Nanobody substitutions against the CapF C-terminal domain

The target is capsular polysaccharide assembling protein CapF C-terminal domain-containing protein, with the sequence: MIKLIDRYFIHRDERGLLEGLINFGEWKEFNMITSFSGAIRGNHYHKDTEEIFIILDGEIKVITQRIENDKRVGEPNEKVVKSGDVFTIKPLINHTFYILQDSRWINCLSKKIIANNPDIHRVE

The starting nanobody, numbered sequentially like the target, is: QVQLQESGGGLVQAGGSLRLSCAASGSISKHDTMTWYRQAPGKQREWVATMVSESVKLYASSVEGRFTLSRDNAKNTVYLQMNSLKPEDTAVYYCNLKRRSDSYWGQGTQVTVSS

Folding the sequences together gives this model.
């Protein structure tokens, strides 16, 4: 299940717009991802890592499902997210991104993904 | 506006197989999510399997390894191949198509597994 995050601050004047996206938590790794329509990303979960996603462009179908004891539990949840959306995914939530339109986003991770021991897991 | 019709249910002995079909009245988009649910008498509806795409298919742990999703785009039909059936698989099976925020349901097909 994703949790959509509202702007914590919005200020508009003659110069333009300033929007506060994230003012909480500790984030160790940021990535920029570009994906074409029809692509699939993820289909994995983290045991200890939280993620925030900032959708810059496009439209994505996000499928989430709770994990217990390395197994899927309950039905998956589906949410379409679009440009401007900010959301979190907690540990032990399997997440799959199906790209509906060419998209670009940033993910922010609470822990670095370490190549020889990554906190990235798949249900077999 | 999509209409869905399930078929292929019936009575089968434990250990047997059935293939359920979910036929759509219009084209099924590659972007659509197709889901099977089941409901036994007196029980809540239970998730069975979801096809996110041809390469991403999700199964409830109770059916993993026994049930397989597939689709035939030319016929606008999604299939659920059910093998090694058990009496606890007895239920009315419903298909669902989700297209963005819209959701469409079939009327269901009865599956009965005798011991």
């Amino acid at each position: 299940m994703i949790k959509l995050i509202d702007r914590y601050f919005i200020h508009r004047d003659e110069r333009g717009l300033l929007e506060g996206l994230i003012n909480f938590g500790e984030w160790k790794e940021f990535n920029m991802i570009t994906s074409f329509s029809g692509a699939i990303r993820g289909n994995h979960y983290h045991k200890d890592t939280e993620e925030i996603f900032i959708i810059l462009d496009g439209e994505i179908k996000v499928i989430t499902q709770r994990i217990e004891n390395d197994k899927r539990v309950g039905e998956p949840n589906e949410k379409v997210v679009k440009s401007g959306d900010v959301f979190t995914i907690k540990p032990l939530i399997n997440h799959t991104f199906y790209i509906l339109q060419d998209s670009r986003w940033i993910n922010c991770l609470s822990k670095k993904i370490i190549a020889n021991n990554p906190d990235i897991h798949r249900v077999e | 506006q999509v209409q869905l019709q399930e078929s292929g249910g019936g009575l089968v002995q434990a250990g047997g197989s059935l293939r359920l079909s979910c036929a759509a009245s219009g084209s099924i988009s590659k972007h659509d999510t197709m889901t099977w649910y089941r409901q036994a008498p007196g029980k809540q509806r239970e998730w069975v399997a979801t096809m996110v795409s041809e390469s991403v298919k999700l199964y409830a742990s109770s059916v993993e390894g026994r049930f397989t999703l597939s689709r035939d785009n030319a016929k606008n039909t999604v299939y659920l191949q059910m093998n090694s059936l058990k009496p606890e698989d007895t239920a009315v099976y419903y298909c669902n198509l989700k297209r963005r925020s819209d959701s469409y349901w079939g009327q269901g097909t009865q599956v009965t597994v005798s011991s």

All structures here are modeled rather than measured, so every effect on binding is a prediction.

Round 1. L58, in the binder's CDR2, packs against target P76. If only predicted improvements are worth keeping, does L58F qualify?

Result: It qualifies; predicted binding goes up. F58 keeps P76 and also reaches target I63 and Q65, while the binder's K30 and H31 rearrange their contacts. The broad ring probably covers this partly hydrophobic patch better than leucine. L58F enters the parent sequence.

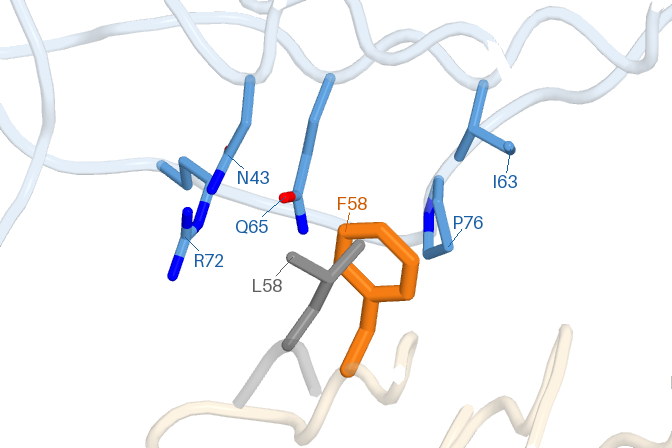
L58F near target I63, Q65 and P76, with the old side chain gray, the new one orange and target residues blue. Throughout, dashed lines are the polar contacts of just the one model drawn; the discussion ignores those that don't recur across predictions.

Round 2. Binder T33, in CDR1, hydrogen-bonds to target K61 and E78 and packs against the latter. Does T33I raise predicted binding?

Result: It doesn't; it lowers it sharply. No reliable bound arrangement emerges. Isoleucine branches like threonine but lacks the hydroxyl, so it probably leaves these charged target residues without a polar partner.

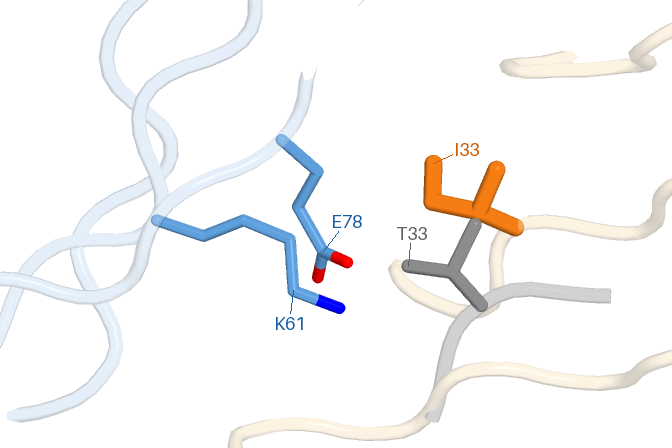
T33I with target K61 and E78.

Round 3. The parent sequence still has T33 bonded to target K61 and E78. Is T33F a gain or a loss for predicted binding?

Result: Seemingly a large loss. The model again cannot place the binder with confidence. A bulky, nonpolar ring is likely a poor match for charged neighbors.

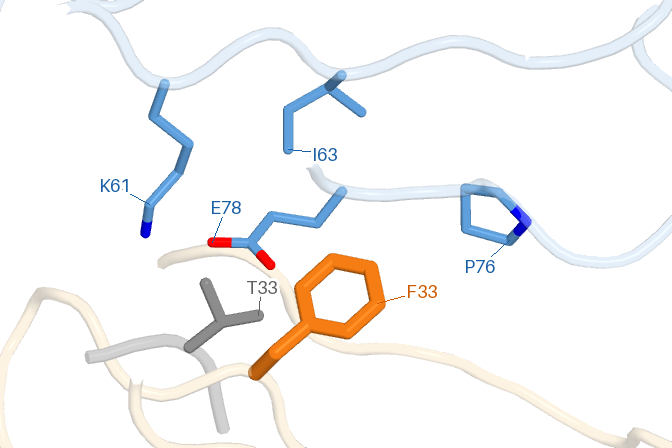
T33F with target K61, I63, P76 and E78.

Round 4. Binder T50, in CDR2, rests against target P76. Does T50I make this a weaker binder in the model?

Result: Yes, a weaker binder. I50 still touches P76, but binder K30 loses contacts with target S37, K61 and Y98, while H31 gains some with Y98 and framework W47 meets target Q65. The larger side chain may shift how the binder sits, though the contacts give no clear cause.

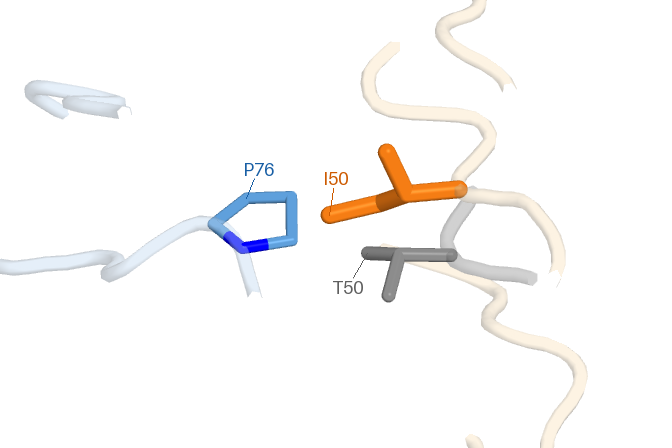
T50I with target P76.

Round 5. Binder K30, in CDR1, hydrogen-bonds to target S37, K61 and the backbone of L100, and packs against target Y98 and L100. Does K30P qualify as a predicted improvement?

Result: It doesn't; predicted binding is flat. P30 only grazes Y98, so the lysine's contacts apparently add little on balance. The parent sequence keeps K30.

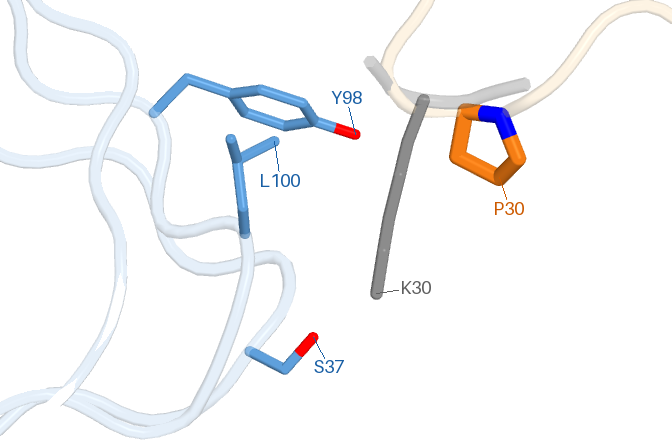
K30P with target S37, Y98 and L100.

Round 6. Binder V52, in CDR2, packs against target K61, I63 and Y98. Does V52Y raise predicted binding?

Result: It does. Y52 keeps K61 and I63 and trades Y98 for target P76 and E78. Binder T50 leaves P76, and K30 loses its backbone bond to K61. The ring probably helps by spanning neighboring target strands and the adjoining loop. V52Y joins the parent sequence.

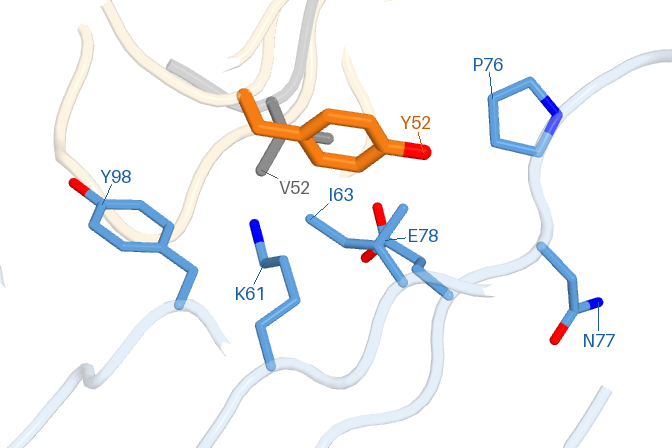
V52Y with target K61, I63, P76, E78 and Y98.

Round 7. Binder T35, in CDR1, only brushes target E75. Is T35F a gain or a loss in the model?

Result: Seemingly a large loss. F35 is no more engaged with E75, and binder K98 stops packing on target E78, although K30 regains its bond to K61. The ring may crowd the binder's own side chains, but these small contact changes do not account for so large a drop.

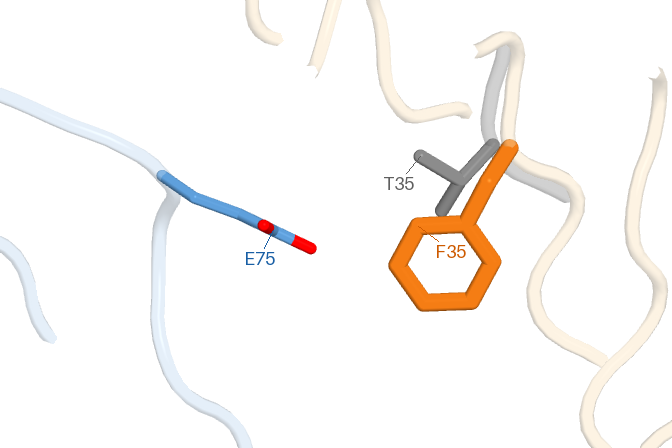
T35F with target E75.

Round 8. Binder T33 hydrogen-bonds to target K61 and E78 in this parent sequence too. Does T33W weaken predicted binding?

Result: Yes, greatly. The modeled complex becomes unreliable. Tryptophan can donate a hydrogen bond, but is probably far too large to stand in for threonine.

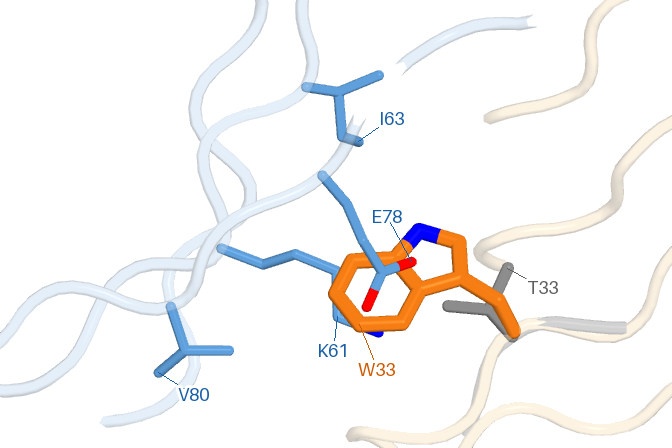
T33W, laid onto the earlier design's pose, with target K61, I63, E78 and V80.

Round 9. Binder S53, in CDR2, lies against target Y98. Does S53W qualify as a predicted improvement?

Result: It doesn't; predicted binding goes far down, and the binder's placement is uncertain. Aromatic stacking with Y98 might seem attractive, but a site occupied by serine may have no room for an indole.

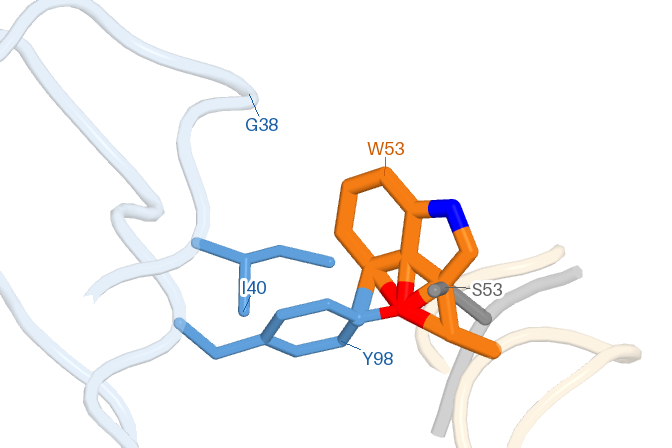
S53W with target G38, I40 and Y98.

Round 10. Binder H31, in CDR1, packs against target L100 and bonds through its backbone to target K61. Binder V56, in CDR2, touches target I40. Does H31Y/V56I raise predicted binding?

Result: It does. Y31 keeps the histidine's contacts and adds a hydrogen bond to target E59. I56 extends from I40 to target I63 and Y98, and binder K30 recovers its backbone bond to K61. Both a longer polar reach and fuller hydrophobic packing are plausible benefits, but neither substitution is tested alone. Both enter the parent sequence.

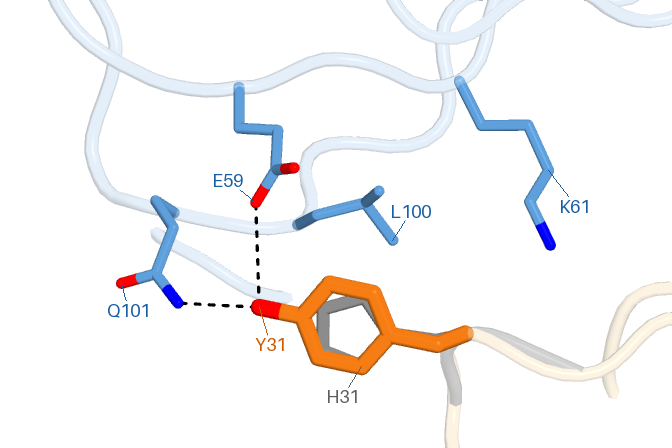
H31Y, from the H31Y/V56I pair, with target E59, K61, L100 and Q101.

Round 11. Binder Y52 packs across target K61, I63, P76 and E78. Is Y52L a gain or a loss for predicted binding?

Result: Seemingly a large loss. L52 retains only I63, and CDR1 shifts, with binder Y31 taking over from K30 at target S37. Hydrophobicity alone appears insufficient here without the ring's flat breadth.

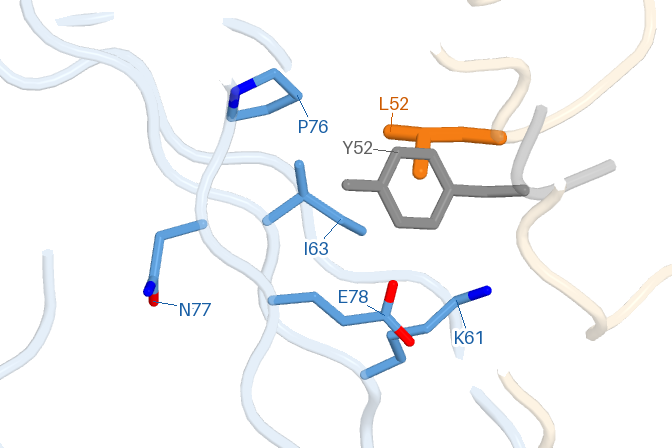
Y52L with target K61, I63, P76 and E78.

Round 12. Binder R100, in CDR3, forms a salt bridge with target E59. Does R100G make this a weaker binder in the model?

Result: Not weaker, just about equivalent. G100 has no persistent contact with the target. The bridge may be worth little because water competes for both charges, or because binder Y31 also serves E59. R100 stays.

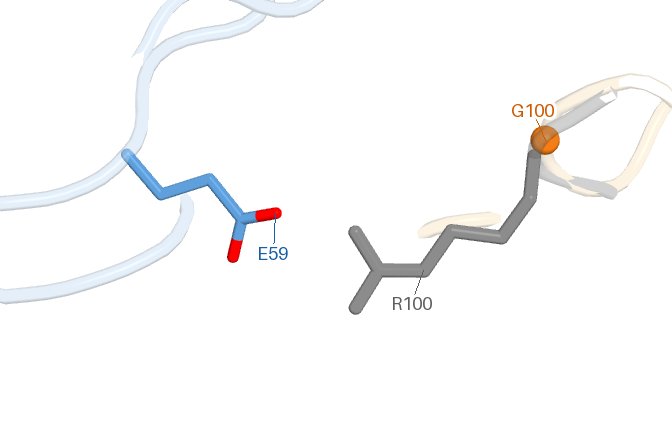
R100G with target E59.

Round 13. Binder D102, in CDR3, makes no lasting contact with the target. Does D102S qualify as a predicted improvement?

Result: It doesn't; predicted binding is flat. S102 also stays clear of the target, which probably explains why removing the charge matters so little. D102 stays.

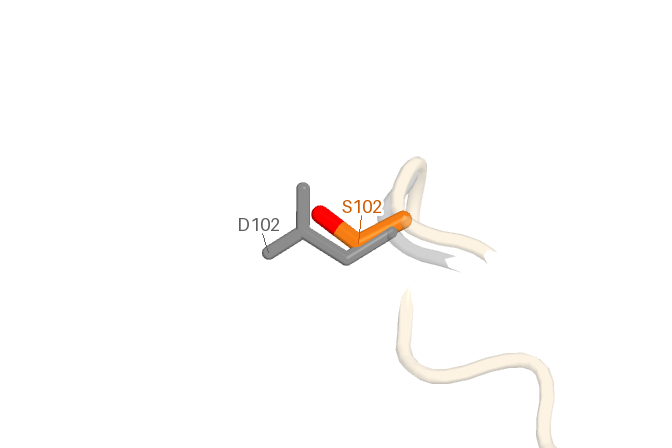
D102S, with no target residue close enough to be drawn.

Round 14. Binder T33 still links target K61 and E78 through hydrogen bonds. Does T33R raise predicted binding?

Result: It doesn't; it lowers it sharply. R33 forms salt bridges with target E75 and E78 and bonds to the backbone of P76. Binder D32 pairs with K61, while K30 loses contacts with target S37, K61 and Y98. These attractive new pairings may come at the price of displacing CDR1. Together with the isoleucine, phenylalanine and tryptophan variants, this suggests that position 33 needs to be both small and polar.

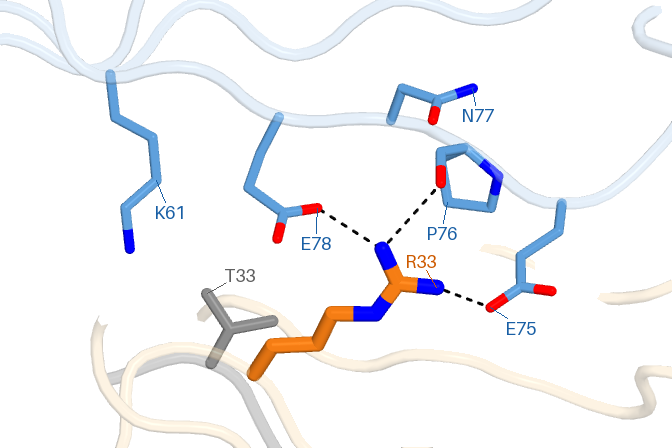
T33R with target K61, E75, P76 and E78.

Round 15. Binder Y52 lies over target K61, I63, P76 and E78. Is Y52F a gain or a loss in the model?

Result: Seemingly neither; a wash. F52 covers the same residues and gains a backbone bond to K61, while binder Y31 loses its own. Set beside valine and leucine, this points to the ring, rather than the hydroxyl, as the useful feature. Y52 stays.

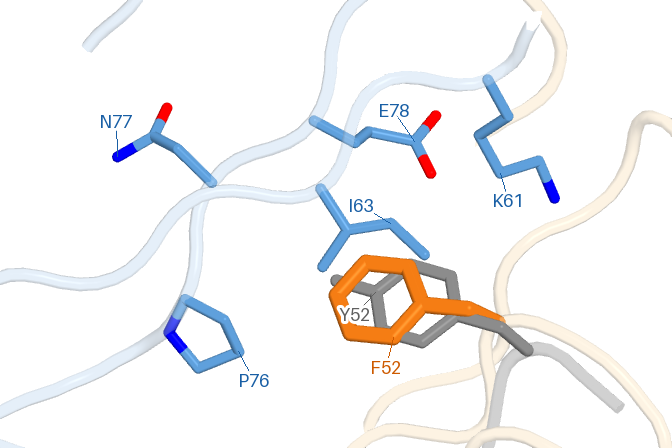
Y52F with target K61, I63, P76 and E78.

Round 16. Binder F58 now packs against target I63, R72 and P76. Does F58T weaken predicted binding?

Result: Yes, it weakens it. T58 keeps P76 and hydrogen-bonds to target Q65, but lets go of I63 and R72. Binder Y31 and Y52 also lose contacts with target K61. The new bond probably cannot repay the lost packing, in line with phenylalanine's advantage over leucine.

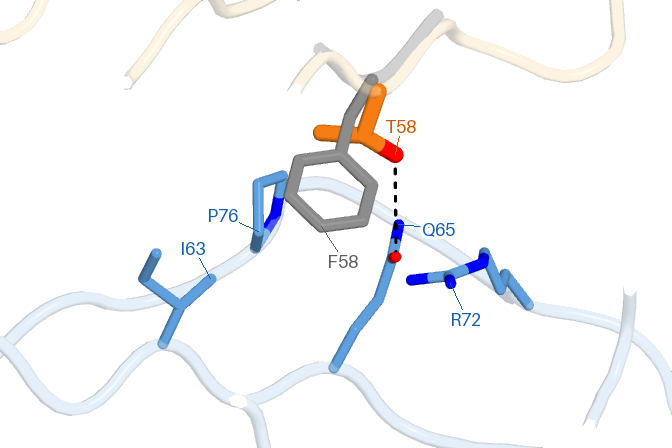
F58T with target I63, Q65, R72 and P76.

Round 17. Binder Y52 covers target K61, I63, P76 and E78, and binder I56 meets target I40, I63 and Y98. Does Y52R/I56L qualify as a predicted improvement?

Result: It doesn't; predicted binding goes far down, with no dependable docking. Losing the ring is a plausible cause given Y52L, and arginine brings a positive charge near K61. Leucine's different branching could also matter, so the blame cannot be divided.

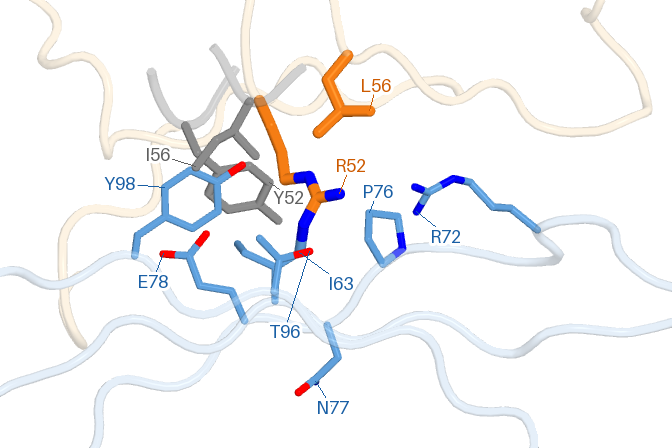
Y52R/I56L with target I63, P76, E78 and Y98.

Round 18. Binder S53 remains against target Y98. Does S53K raise predicted binding?

Result: It doesn't; it lowers it greatly, and the model settles on no convincing complex. Lysine and tryptophan differ in chemistry but are both much larger than serine, which suggests limited space.

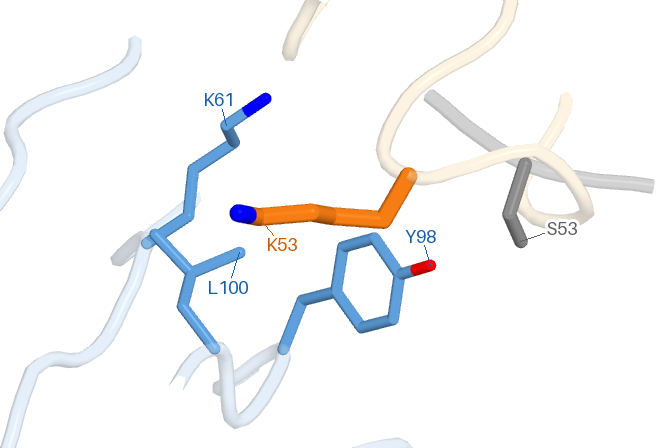
S53K, laid onto the earlier design's pose, with target K61, Y98 and L100.

Round 19. Binder D32, in CDR1, makes only glancing contact with target K61. Is D32I a gain or a loss for predicted binding?

Result: Seemingly a loss. I32 is just as marginal, and binder Y31 loses its backbone bond to K61. That bond also disappears with Y52F at no evident cost, so the contacts leave the drop unexplained. Aspartate may help shape the loop or complement the lysine's charge.

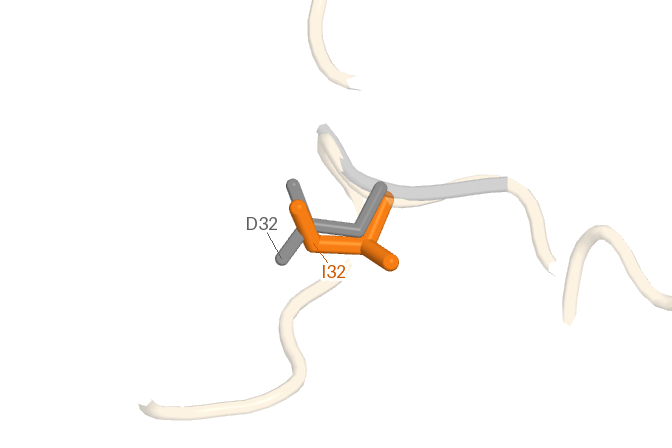
D32I, with no target residue close enough to be drawn.

The best design carries H31Y/V52Y/V56I/L58F. It has a confidently modeled interface and is predicted to bind far better than the starting nanobody. Its sequence is: QVQLQESGGGLVQAGGSLRLSCAASGSISKYDTMTWYRQAPGKQREWVATMYSESIKFYASSVEGRFTLSRDNAKNTVYLQMNSLKPEDTAVYYCNLKRRSDSYWGQGTQVTVSS

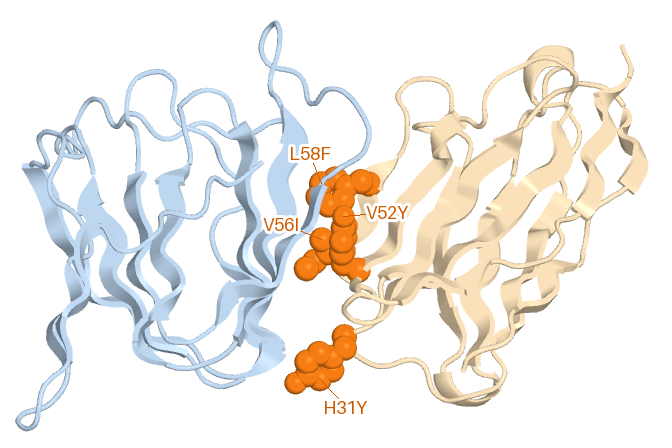
The whole final complex, with the target pale blue, the binder pale orange and side chains that differ from the start as orange spheres.

Against this target, the predictions favor aromatic CDR2 side chains over the patch around target I63 and P76: tyrosine or phenylalanine at binder position 52, and phenylalanine at 58. They also favor Y31 and I56 as a pair, reaching target E59 and the I40, I63 and Y98 surface respectively. Binder position 33 does best with threonine, small and polar, bonded to target K61 and E78. Framework Y37 and W47 contact the target loop around E75 and CDR3 K98 touches E78, though none of them is varied.

The predictions disfavor enlarging binder T33, T35, T50 or S53, replacing the rings at 52 and 58 with nonaromatic side chains, and exchanging D32 for isoleucine. Binder positions 30, 100 and 102 each tolerate the substitution tried. Overall, the models favor broad packing where there is room and small residues where space seems tight, and extra salt bridges or hydrogen bonds do not by themselves make a better design.